Variants of a nanobody against a putative transcriptional regulator from Marinitoga

The target was a putative transcriptional regulator from Marinitoga.

Target sequence: MLEELMKILADKTRLRILNLLFYRPHCVCELTKILDLPQSTVSRHISKMRLIGIIMPKKMGTLTKYSINDKIANKFIFFNYLKHDLFNEYSEDIERSKEYVVLDNNCNL

Starting nanobody, numbered sequentially rather than by an antibody scheme: QLQLVESGGGLVQAGGSMRLSCAASRNIIDYAMGWHRQAPGKQRELVAKIAGTRINYADSVKGRFTISRDNTKNTVYLQMNSLKVEDTAVYYCAAALYYNGELYWGQGTQVTVSS

Predicted starting complex, target first:
Amino acid sequence: MLEELMKILADKTRLRILNLLFYRPHCVCELTKILDLPQSTVSRHISKMRLIGIIMPKKMGTLTKYSINDKIANKFIFFNYLKHDLFNEYSEDIERSKEYVVLDNNCNL
Amino acid sequence: QLQLVESGGGLVQAGGSMRLSCAASRNIIDYAMGWHRQAPGKQRELVAKIAGTRINYADSVKGRFTISRDNTKNTVYLQMNSLKVEDTAVYYCAAALYYNGELYWGQGTQVTVSS
């Protein structure tokens, strides 16, 4: 588990996604806009993170969003420090998260 | 739970103006606010959004419509100028909580533009 988790964390895009999901749940369309990346790229990273269980789908109305899996995040003490460091490193992404919040169930930004 | 109530809709001649209001039941400072519309036989579409300092408009309304918010009155406005018949729709106020993305809708107000 720990080795696999460290491999997932060793990627800038996945660290940016993780920071955003510590902040709030996001759908893929929000993430593509915030990160300024193609949807296929974001979806691939989401799949890798979901496979190891650090994130999980969450139903919010009819829209599927991804959130931190607290069971996994609470298992490792370093996540509390990682959350703080990610927020400081990628604070611009957090401001963009507010700008790209979805206002309907269709991911129309 | 946030409640949204739209007002200000009605009948207006093409070329005219109308202002919609959306009253919220609680403080809206932590919400992105917006207006959607749904014309007969069409899907609901985003018209205008105000989130943080960023304002976005649908291309079809740019230059004619203006969204604004008054956080002290918990109210969002849509000023609609140079109205066209194709602006005829039910207009819905929407809010999304920044913290969790939770989405809230009003019940809508009818806007009818006659030629």
């Amino acid at each position: 588990m720990l080795e696999e988790l460290m491999k997932i964390l060793a990627d800038k895009t996945r660290l940016r996604i993780l920071n955003l999901l510590f902040y709030r749940p996001h759908c893929v369309c929000e993430l593509t806009k915030i990160l300024d990346l193609p949807q296929s790229t974001v979806s691939r990273h989401i799949s890798k993170m979901r496979l190891i269980g650090i994130i999980m789908p969450k139903k919010m109305g009819t829209l599927t969003k991804y959130s931190i899996n607290d069971k996994i995040a609470n298992k490792f003490i370093f996540f509390n420090y990682l959350k703080h460091d990610l927020f400081n490193e990628y604070s611009e992404d957090i401001e963009r998260s507010k700008e790209y919040v979805v206002l309907d169930n269709n991911c129309n930004l | 739970q946030l409640q949204l109530v739209e007002s200000g809709g009605g009948l207006v001649q093409a070329g005219g103006s109308m202002r919609l209001s959306c009253a919220a039941s609680r403080n809206i400072i932590d919400y992105a606010m917006g207006w959607h519309r749904q014309a007969p036989g069409k899907q609901r579409e985003l018209v205008a959004k105000i989130a943080g300092t960023r304002i976005n408009y649908a291309d079809s309304v740019k230059g004619r419509f203006t969204i604004s918010r008054d956080n002290t009155k918990n109210t969002v406005y849509l000023q609609m100028n140079s109205l066209k018949v194709e602006d005829t729709a039910v207009y819905y106020c929407a809010a999304a909580l920044y913290y969790n993305g939770e989405l809230y809708w009003g019940q809508g107000t009818q806007v009818t533009v006659s030629s």

All structures and binding outcomes were predicted in silico from a model of the interface, and none was measured.

The first mutant, L103Y, replaced a CDR3 leucine that rested against the target's own Leu103 and its neighbour Asp104. Here the mutation lowered predicted binding. The nanobody could no longer be placed reliably, perhaps because the aromatic ring was too bulky for this spot.

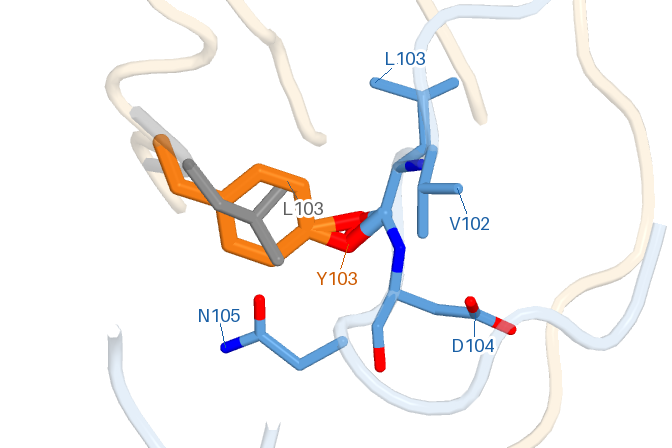
L103Y beside target Val102, Leu103, Asp104 and Asn105, with the old side chain gray, the new one orange and target residues blue. Dashes in these pictures mark polar contacts in a single prediction; the text follows the consensus of the predictions, so the two can differ.

In A32V/R54E, CDR1 Ala32 had grazed target Val101 and Leu103, and CDR2 Arg54 had lain against target Glu99. The variant was predicted to bind less strongly than the starting design. Its binding mode was uncertain. Repulsion between the new glutamate and target Glu99 was plausible, but the valine may also have contributed.

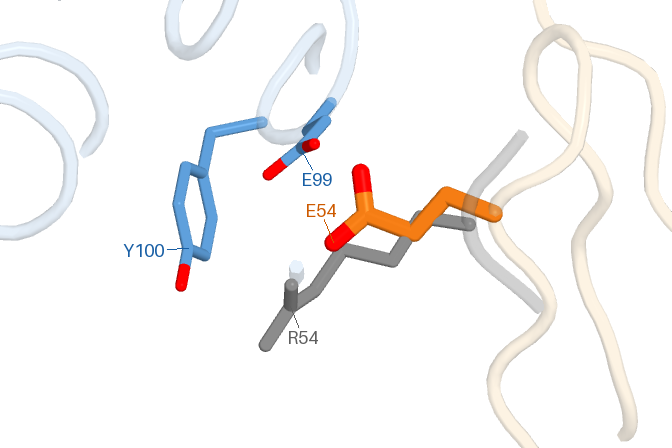
R54E laid onto the earlier design's pose, with target Glu99 and Tyr100.

K49E/A96L altered CDR2 Lys49, which hydrogen-bonded to the backbone of target Glu99 and Val101 and contacted target Leu103, and CDR3 Ala96, which sat against target Val101. Judged against the running best, the pair conferred diminished predicted binding. No dependable complex emerged. Glutamate cannot donate hydrogen bonds to backbone carbonyls as lysine does, and leucine may have caused crowding.

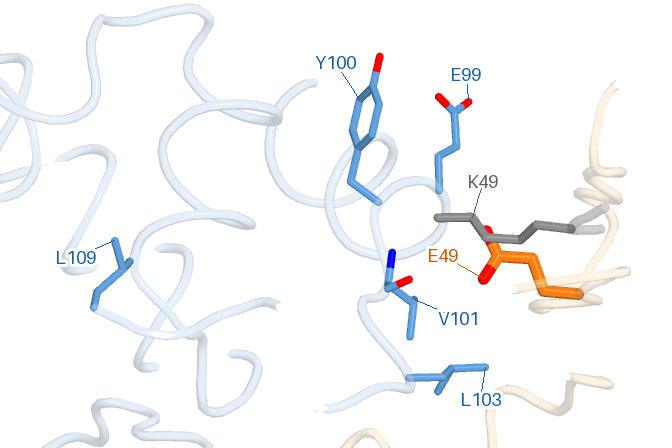
K49E with target Glu99, Tyr100, Val101, Leu103 and Leu109.

Y98F removed the hydroxyl of CDR3 Tyr98, a residue that leaned on target Lys98 and Val101 and hydrogen-bonded through its backbone to target Arg24. Here the mutation kept predicted binding about steady, and it was not retained. Phenylalanine preserved the packing but not the backbone bond, suggesting that the ring mattered more than its hydroxyl.

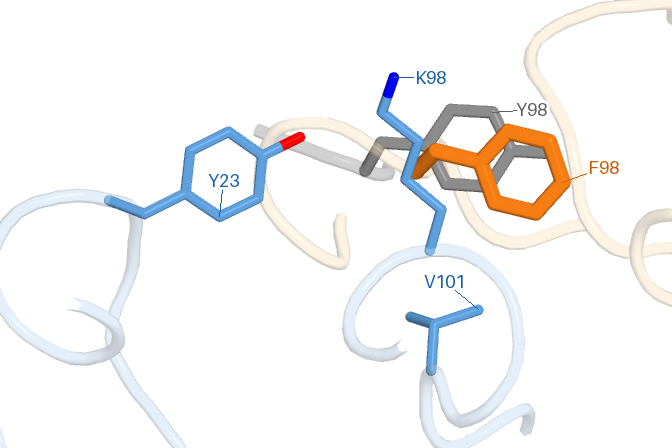
Y98F with target Tyr23, Lys98 and Val101.

L103R put a positive charge where the nanobody's leucine met target Leu103 and Asp104. The variant was expected to bind less strongly. The model found no convincing placement, so any attraction to the aspartate apparently failed to replace the hydrophobic contact.

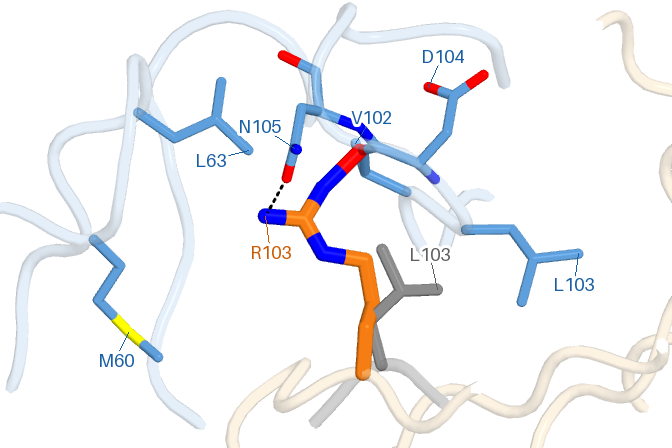
L103R with target Met60, Leu63, Val102, Leu103, Asp104 and Asn105.

K49Y exchanged only the lysine that bonded to the backbone of target Glu99 and Val101. Relative to the running best, it conferred weaker predicted binding. The complex became uncertain, as with the earlier mutant carrying glutamate here, consistent with a need for lysine's slender chain and terminal amine.

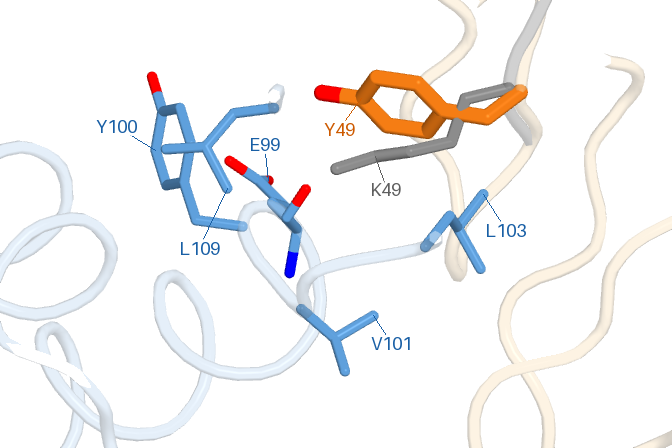
K49Y laid onto the earlier design's pose, with target Glu99, Tyr100, Val101, Leu103 and Leu109.

R54W/A94S changed the arginine lying against target Glu99 and CDR3 Ala94, which brushed target Leu103. Here the mutations reduced computed binding. No reliable contacts could be assigned. Both mutants lacking nanobody Arg54 may have lost a useful positive charge near the glutamate, although neither isolated that change.

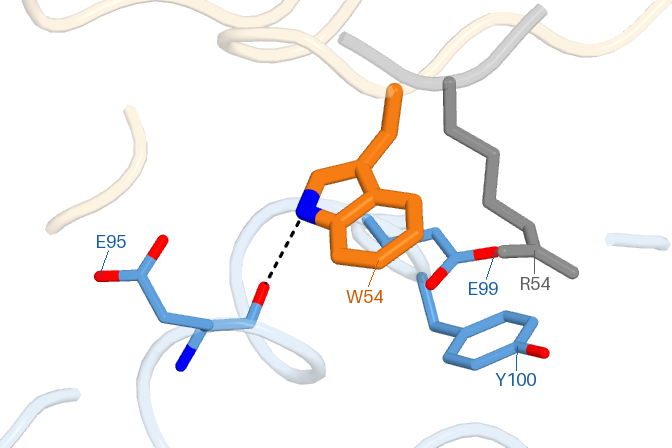
R54W with target Glu95, Glu99 and Tyr100.

N100S shortened CDR3 Asn100, which had only marginal contact with target Arg24 and Lys65. The variant was predicted to bind far more strongly and became the running best. Serine made similarly faint contact with target Arg24 and Pro25, so the contacts did not explain the gain. A smaller residue may have let the loop settle more easily.

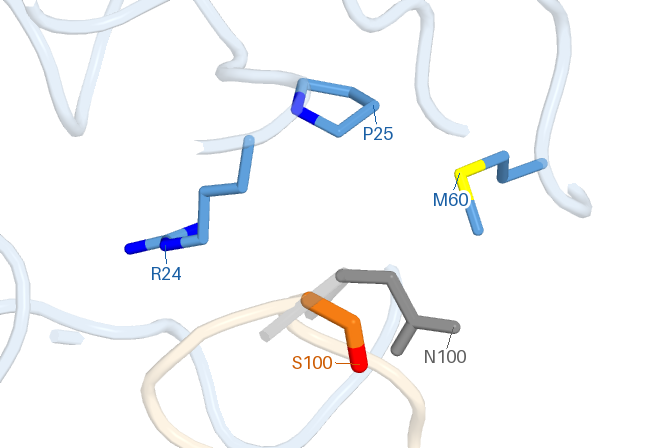
N100S with target Arg24, Pro25 and Met60.

On that background, Y99S removed the ring of CDR3 Tyr99, which had rested on target Tyr23. Judged against the running best, it conferred improved predicted binding and was carried forward. Serine only skimmed target Tyr23 and Arg24, but hydrogen bonds appeared from nanobody Lys49 to the backbone of target Leu109, and from the backbones of nanobody Thr53 and Arg54 to target Glu99. Less bulk in CDR3 may have allowed CDR2 to seat better.

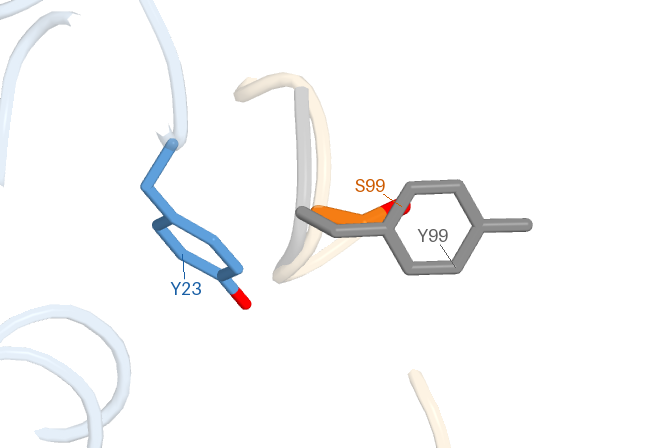
Y99S with target Tyr23.

G34R added a long, charged side chain at CDR1 Gly34, which lay just within reach of target Leu103. Here the mutation sharply lowered predicted binding. No trustworthy arrangement remained, probably because arginine found neither room nor a suitable partner beside the leucine.

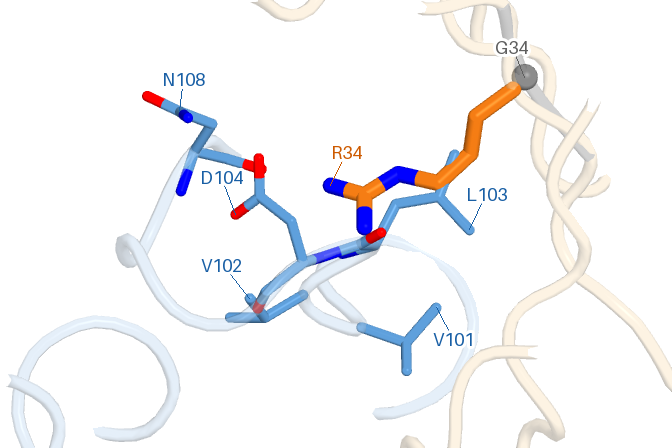
G34R laid onto the earlier design's pose, with target Val101, Val102, Leu103, Asp104 and Asn108.

L103D substituted an acid for the leucine that contacted target Leu103 and Asp104. The variant was expected to bind far less strongly. The aspartate kept only a glancing contact with target Asp104. Nanobody Arg44 gained a salt bridge to that residue and nanobody Ala96 met target Leu103, but nanobody His36, Lys49 and Thr53 lost hydrogen bonds to target Asp104, Leu109 and Glu99, respectively. Together with the tyrosine and arginine mutants, this pointed to a preference for leucine's shape and hydrophobicity.

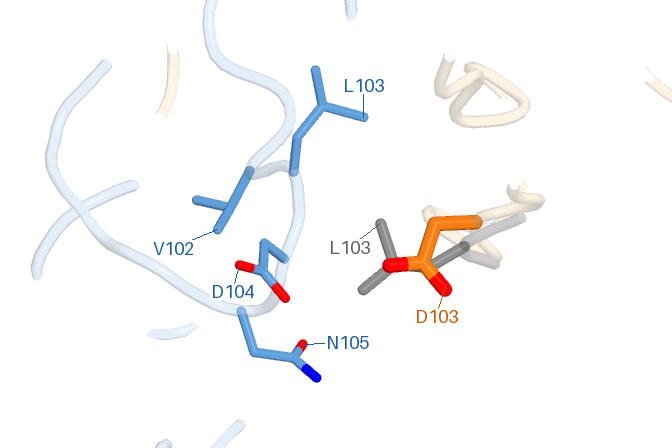
L103D with target Val102, Leu103, Asp104 and Asn105.

A32L enlarged the CDR1 alanine that lightly touched target Val101 and Leu103. Compared with the running best, it conferred greatly diminished predicted binding. The nanobody's position became uncertain, suggesting too little space for a larger side chain, an interpretation that also fitted A32V/R54E.

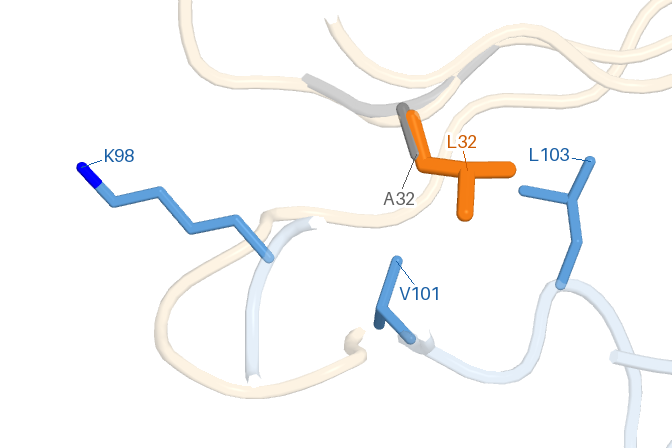
A32L laid onto the earlier design's pose, with target Lys98, Val101 and Leu103.

T53H/A94V replaced CDR2 Thr53, which hydrogen-bonded to target Glu99 through both backbone and side chain, and CDR3 Ala94, by then seated against target Leu103. Here the pair raised predicted binding, and both mutations were kept. Histidine only grazed target Glu99, while valine maintained the leucine contact. Nanobody Leu46 also reached target Leu103, and nanobody Lys49 gained a bond to the backbone of target Glu99, whereas nanobody Arg54 lost its hydrogen bonds to that glutamate and nanobody Tyr98 its packing against target Val101. Fuller burial of target Leu103 may have outweighed these losses, but neither mutation was tested alone.

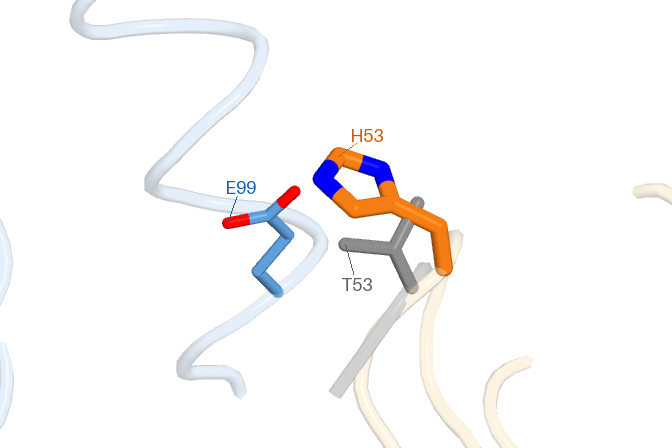
T53H with target Glu99.

S99G/G101A changed CDR3 Ser99, in light contact with target Tyr23 and Arg24, and CDR3 Gly101, in light contact with target Arg24, Lys65 and Val101. The variant was predicted to bind far less strongly. Both positions kept their faint contacts, but nanobody Ala96 lost its packing against target Val101 and nanobody Tyr98 its backbone bond to target Tyr23. Because glycine permits unusual backbone angles, moving it may have reshaped the loop.

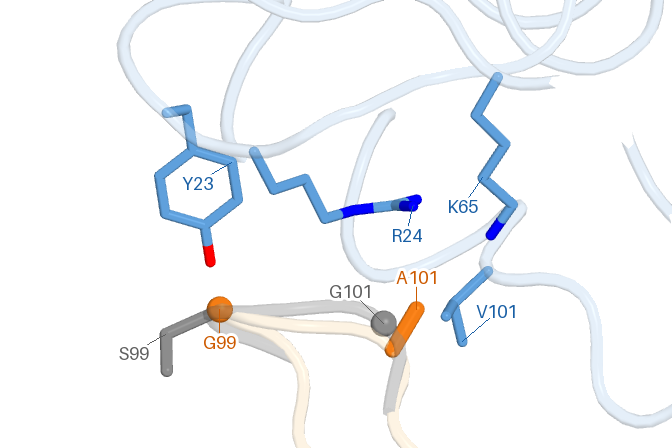
G101A and S99G with target Tyr23, Arg24, Lys65 and Val101.

Y98W enlarged the ring of nanobody Tyr98, which lay against target Lys98 and bonded through its backbone to target Tyr23. Judged against the running best, it conferred much weaker predicted binding. Tryptophan still met the lysine, while the backbone bond shifted to target Arg24. This modest change did not readily explain so large a loss, although the tolerance of phenylalanine hinted at a limit on ring size.

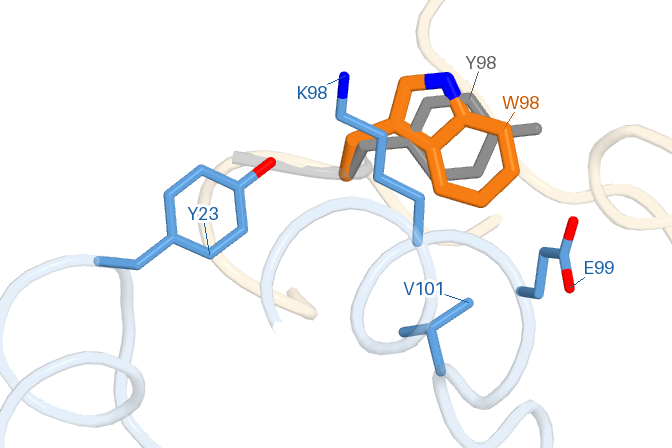
Y98W with target Tyr23, Lys98, Glu99 and Val101.

G52K placed a lysine at CDR2 Gly52, which had no persistent contact with the target. Here the mutation raised predicted binding and was retained. The lysine formed a salt bridge with target Glu95, despite the nearby positive charge of target Lys98. Nanobody His53 settled against target Glu99, and both it and nanobody Arg54 gained backbone hydrogen bonds to that residue. The salt bridge plausibly anchored CDR2 along this acidic stretch of helix.

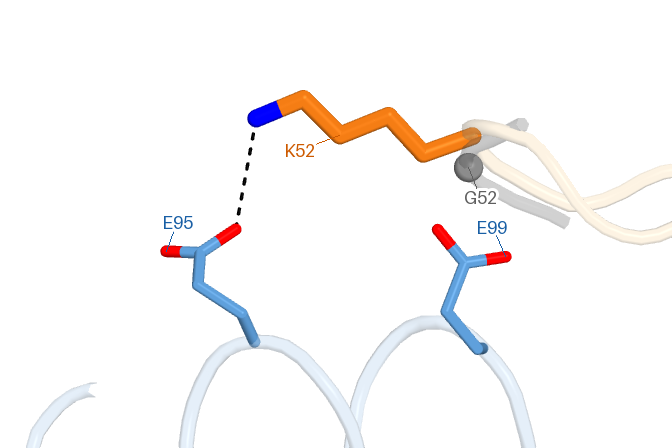
G52K with target Glu95 and Glu99.

The best design overall carried G52K/T53H/A94V/Y99S/N100S. It was predicted to bind far more strongly than the starting nanobody, and its interface was modelled with confidence.

Final sequence: QLQLVESGGGLVQAGGSMRLSCAASRNIIDYAMGWHRQAPGKQRELVAKIAKHRINYADSVKGRFTISRDNTKNTVYLQMNSLKVEDTAVYYCVAALYSSGELYWGQGTQVTVSS

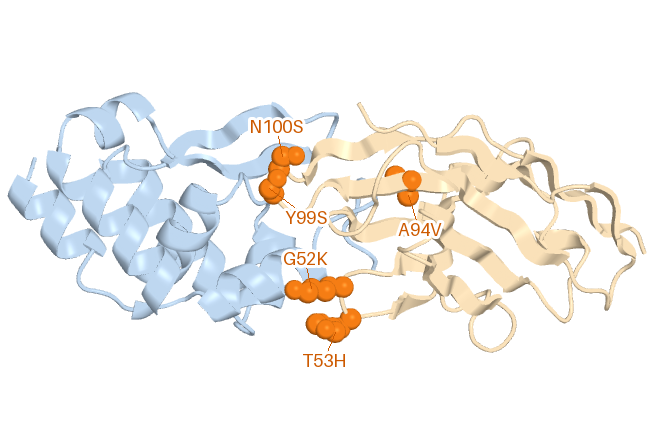
The whole final complex, with the target pale blue, the nanobody pale orange and side chains that differ from the start as orange spheres.

Taken together, the predictions favored a binder that surrounded the target loop at Val101 and Leu103 with aliphatic side chains. Nanobody Leu46, Val94 and Leu103 met the leucine, Ala96 met the valine, and His36 and Lys49 hydrogen-bonded to the target's backbone. Beside target Glu95 and Glu99, the preferred CDR2 was polar and positively charged, with a salt bridge from Lys52 and hydrogen bonds from His53 and Arg54. Near target Tyr23, Arg24 and Lys98, the preferred CDR3 had a single aromatic ring at position 98, followed by Ser99, Ser100 and Gly101.

The predictions disfavored bulky residues at nanobody positions 32 and 34, tyrosine in place of Lys49, tryptophan at 98, and tyrosine or a charged residue at 103. Glutamate at 49, leucine at 96, loss of Arg54 and relocation of the CDR3 glycine also accompanied weaker predicted binding, although that evidence came only from paired mutations.